Client: The target is agmatine deiminase from the Terrabacteria group, possibly just one domain of it: MYLGWFDDNPKKSASLKITEAIDAYMDRFKTRPNVVLVNEADCAEINGVKVRPEGYIRRNNFWVGWEDAARV

The starting minibinder is: QSLQLRRLKSNLSNAISNLKNIMIKKGVKDVDSKVDEIVKNIELALKELKPREIVVEPEKPDPEIVKAFQAVGQAASDLKNEIKSQQ

Folding the sequences together gives this model.
């Protein structure tokens, strides 16, 4: 299950935008995500969550989800 | 009234329609409800600069859905910036 999140607020750091996207995922699905797909310019370190750049994701777009890390 | 505002509103409407069509093509469930939520979030974002969200049921995001959602976000951002520049 993935949640797409867009935030173009120039006053927010990538880390804050990712944290808010994770909170929205948890509020909606009542489970912890383990991955966020981002643009390479929006990478940040978030404890317990893999932040992974993907070439087809533009800046200010965050895709929060859960993946079986054992498969990669 | 402005020609630029009219063009940006049309771009947004077209991007939303394209996203809806791609979600239908990809078998996304509850497409009408998801599109309605996106529209409401855009209306709020135009007034209050709030984040926009979409729920995707696939176990990983389909690149076509991601691109269509990003086009909606960019069109909404362009419209928001034009409205703000006229204030």

What does the site look like?

Consultant: It centres on target strands bearing Y2, G4, W5, F6 and W63, flanked by D8, R28 and the loop from Y56 to R58. The binder pairs a strand with the target's backbone and lays a helix alongside. All structures and binding effects here are predicted rather than measured.

Client: What does I54->L do? This binder strand residue makes a backbone hydrogen bond with target G4 and touches target W63.

Consultant: Predicted binding is stronger, and this variant becomes the reference, the design that further edits build on. Leucine pairs with and rests against target F6, suggesting that the strand slides two residues into a better fit.

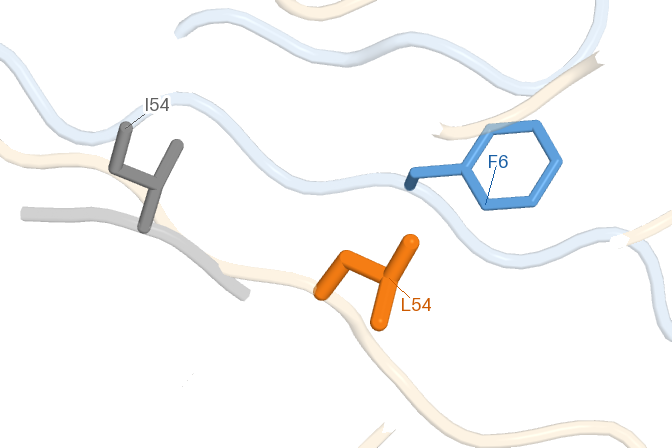
I54->L near target F6, with the old binder overlaid on the new pose, the old side chain gray, the new one orange and target residues blue. These views use one predicted model apiece and draw its polar contacts as dashes; some don't hold up in repeat predictions, and the text doesn't count them.

Client: And S77->N, where the helix serine hydrogen-bonds to target D8?

Consultant: It comes out behind in the prediction. Asparagine keeps that bond, but binder F69 loses contact with target W5 and F6, so the larger side chain may displace the helix.

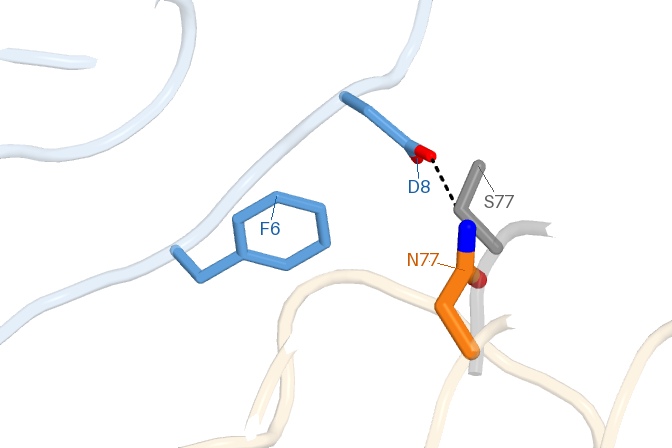
S77->N with target F6 and D8.

Client: What about E53->P? This loop glutamate touches target W5, forms a salt bridge with target K12 and lies near target D7 and E20.

Consultant: It is predicted to bind far more tightly and is carried forward. Proline retains only the W5 contact. Relief from repulsion by two acidic residues probably outweighs the lost salt bridge, and proline may also stiffen the approach to the strand.

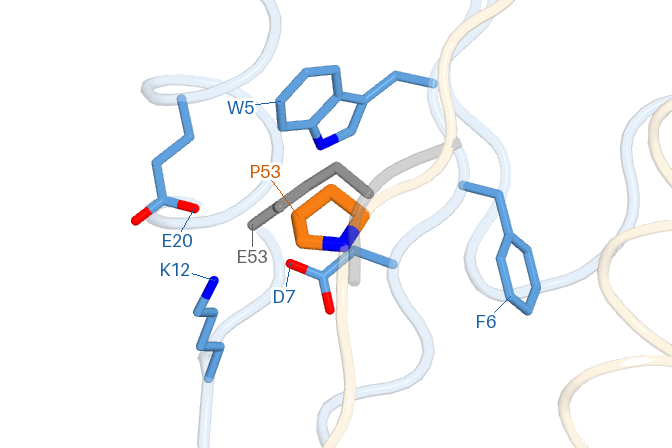
E53->P with target W5, F6, D7, K12 and E20.

Client: How does V56->L/K80->R fare? The strand valine pairs with target G4 and touches target W63; the helix lysine forms a salt bridge with target D8.

Consultant: The pair comes out ahead in the prediction and joins the reference. The backbone bond and salt bridge persist, position 56 loses its packing, and binder E59 meets target M1. Neither edit can be credited alone.

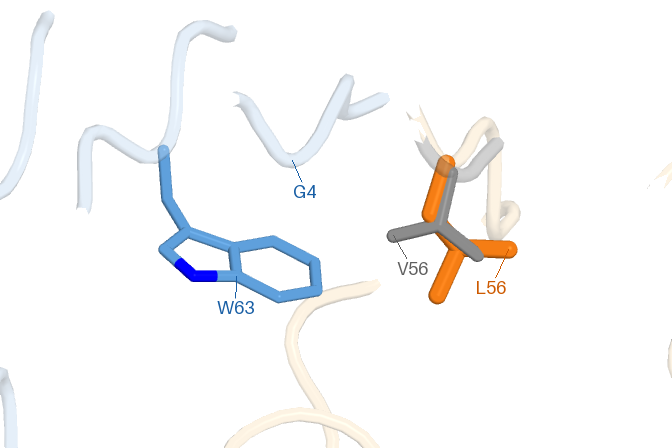
V56->L with target G4 and W63.

Client: And F69->Y/Q70->Y in the helix? The phenylalanine covers target G4, W5, F6 and W63, while the glutamine hydrogen-bonds to the backbone of target Y56 and R58.

Consultant: Predicted binding is much weaker. Binder Y69 gains hydrogen bonds to the target strand's backbone, but Y70 loses those to the loop. A buried hydroxyl or a bulky ring beside the loop could be costly; the two effects cannot be separated here.

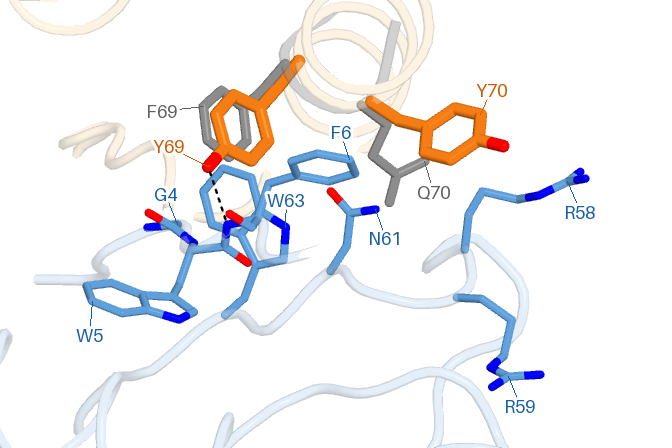
F69->Y/Q70->Y with target G4, W5, F6, R58, N61 and W63.

Client: What about L54->S, where leucine lies against target F6?

Consultant: That edit is predicted to be harmful. Serine preserves the backbone bond but loses the packing, which suggests that F6 needs a nonpolar partner.

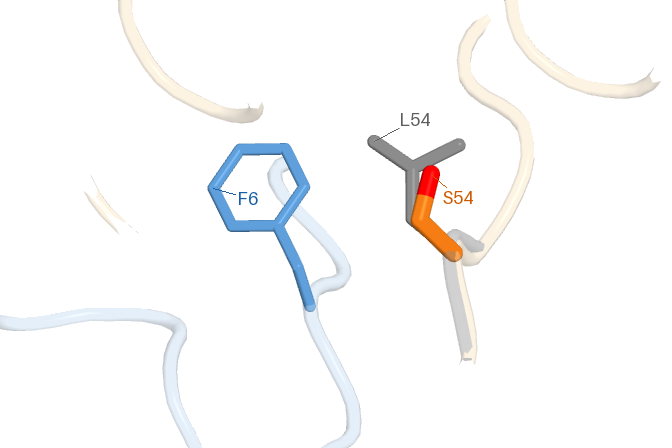
L54->S beside target F6.

Client: E37->K reverses a charge on another binder helix, at a salt bridge with target R28. What happens?

Consultant: Predicted binding is about the same, so the reference stays. Lysine finds no lasting partner, implying that the bridge contributes little.

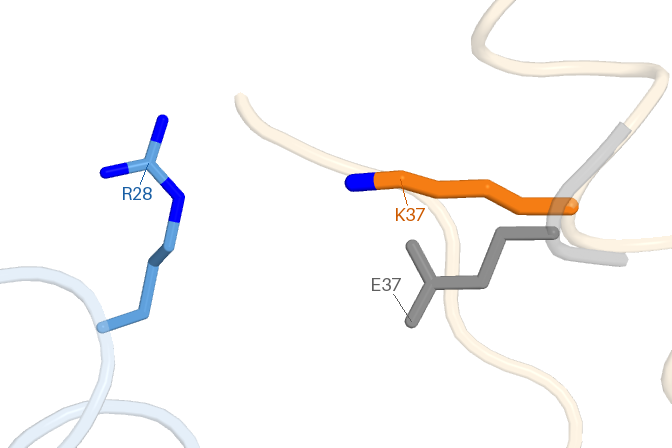
E37->K beside target R28.

Client: And L56->Y, at the leucine paired with target G4?

Consultant: This variant is predicted to bind more weakly. Tyrosine keeps the pairing and reaches target W63, while binder F69 loses target W5. The ring may crowd its neighbours, though the contacts give no clear explanation.

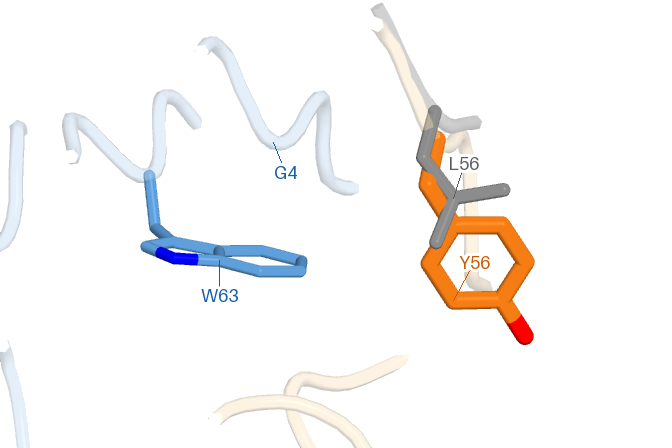
L56->Y with target G4 and W63.

Client: L54->I restores the starting residue where leucine now meets target F6. How does it compare?

Consultant: It falls behind the reference in the prediction. Isoleucine makes the same contacts, so they do not explain the difference; its branching near the backbone may fit less comfortably.

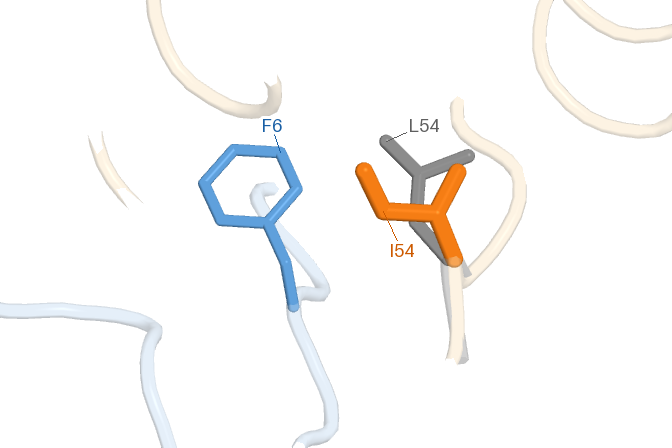
L54->I beside target F6.

Client: What of V55->T? This strand valine touches target L3 and W5.

Consultant: It is predicted to be harmless, though it is not adopted. Threonine keeps both contacts, probably because its shape resembles valine's.

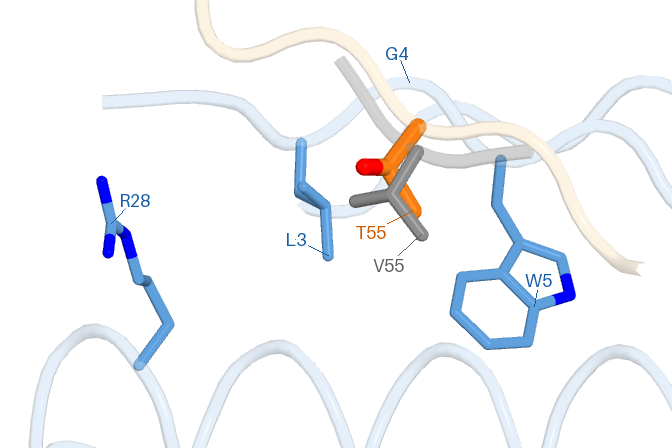
V55->T with target L3, G4, W5 and R28.

Client: And V55->Y, putting a ring beside those same two residues?

Consultant: The prediction is essentially unchanged. Tyrosine keeps both and also reaches target R28, so there seems to be spare room but little reward for filling it.

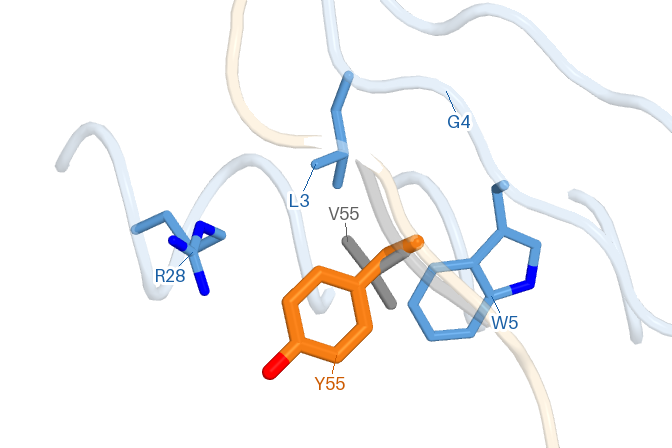
V55->Y with target L3, G4, W5 and R28.

Client: What if that valine shrinks, with V55->S?

Consultant: It comes out level in the prediction, and valine stays. Serine touches only target W5, suggesting that this side chain matters little.

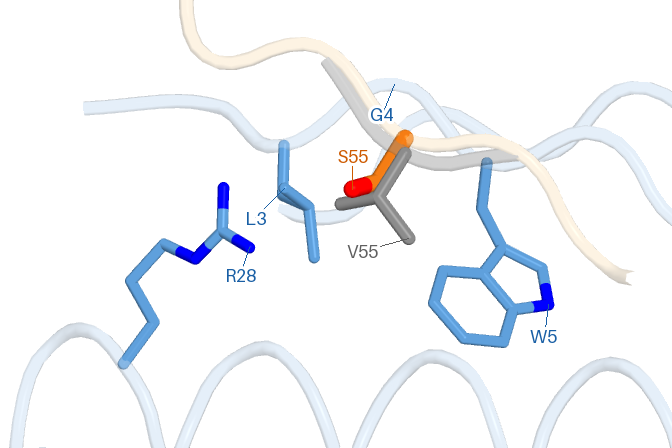
V55->S with target L3, G4, W5 and R28.

Client: How about G73->K? This helix glycine only grazes target F6.

Consultant: It is predicted to be very harmful. No reliable bound arrangement emerges, so the new contacts are unknown. The helix probably sits too close to the target to accommodate a long, charged side chain.

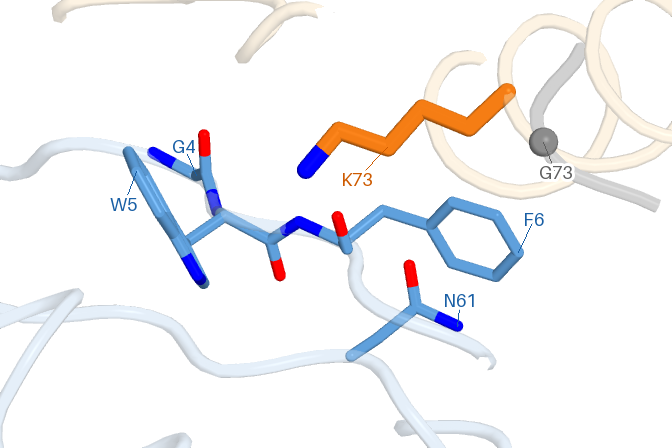
G73->K with target G4, W5, F6 and N61.

Client: And P58->I, where the proline ending the strand touches target W63?

Consultant: Predicted binding is stronger, making this the reference. Isoleucine keeps that contact and adds a backbone hydrogen bond with target Y2, while binder L56 gains target W63. Unlike proline, isoleucine has a backbone NH, which likely lets the strand pairing extend.

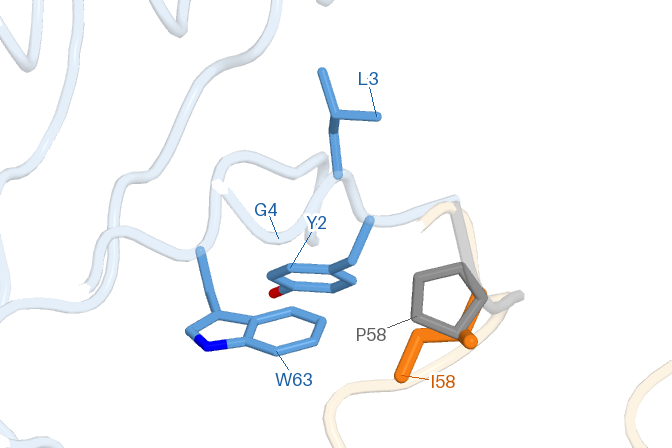
P58->I with target Y2, L3, G4 and W63.

Client: What about E37->W/Q70->I? The glutamate bridges to target R28, and the glutamine bonds to the backbone of target Y56 and R58.

Consultant: Together they leave predicted binding about the same and are not kept. Tryptophan has no stable contact, while isoleucine loses the hydrogen bonds but still touches target I57, R58 and N61. Packing may suffice there, although the edits could offset each other.

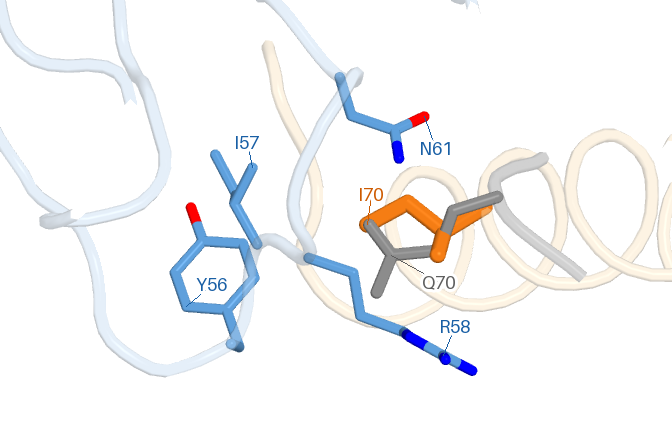
Q70->I with target Y56, I57, R58 and N61.

Client: And P61->M? This loop proline nestles against target Y2, L37 and W63.

Consultant: The prediction puts it neither ahead nor behind, so proline stays. Methionine adds target Y56, but binder L56 loses target W63 and binder F69 loses target W5, perhaps an even trade.

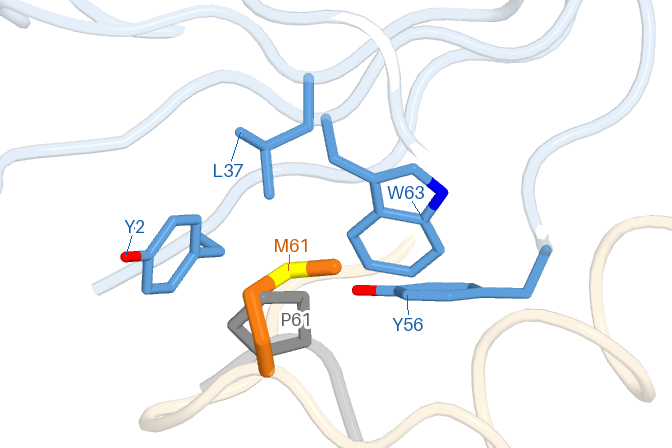
P61->M with target Y2, L37, Y56 and W63.

Client: Which design is best overall?

Consultant: The one carrying E53->P/I54->L/V56->L/P58->I/K80->R, which is predicted to bind far more tightly than the start: QSLQLRRLKSNLSNAISNLKNIMIKKGVKDVDSKVDEIVKNIELALKELKPRPLVLEIEKPDPEIVKAFQAVGQAASDLRNEIKSQQ

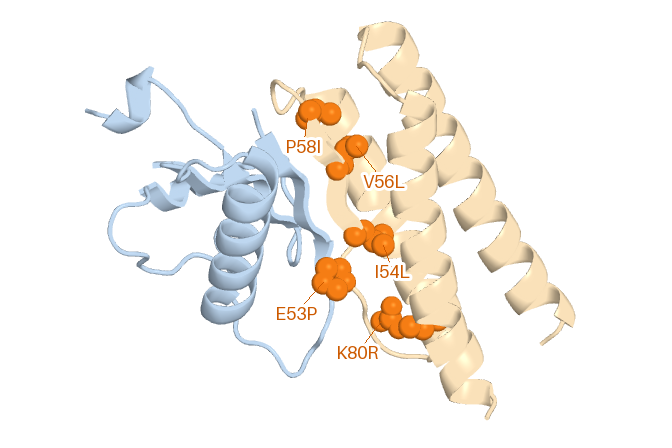
The final complex, with the target pale blue, the binder pale orange and side chains that differ from the start as orange spheres.

Client: So what does this target want from a binder?

Consultant: The predictions favor a strand whose positions 54, 56 and 58 pair with target F6, G4 and Y2, carrying leucine, leucine and isoleucine respectively, preceded by proline at 53. Alongside, the best design covers target W63 with nonpolar P61, V66 and F69, keeps glycine at 73, and meets target D8 with S77 and R80. Binder positions 37 and 55 appear tolerant, and 61 accepts methionine.

They disfavor glutamate at binder position 53 near the target's acidic residues, serine or isoleucine at 54, tyrosine at 56, and proline at 58, where the backbone could otherwise pair. On the helix, they argue against added bulk in the form of paired tyrosines at 69 and 70, lysine at 73 or asparagine at 77.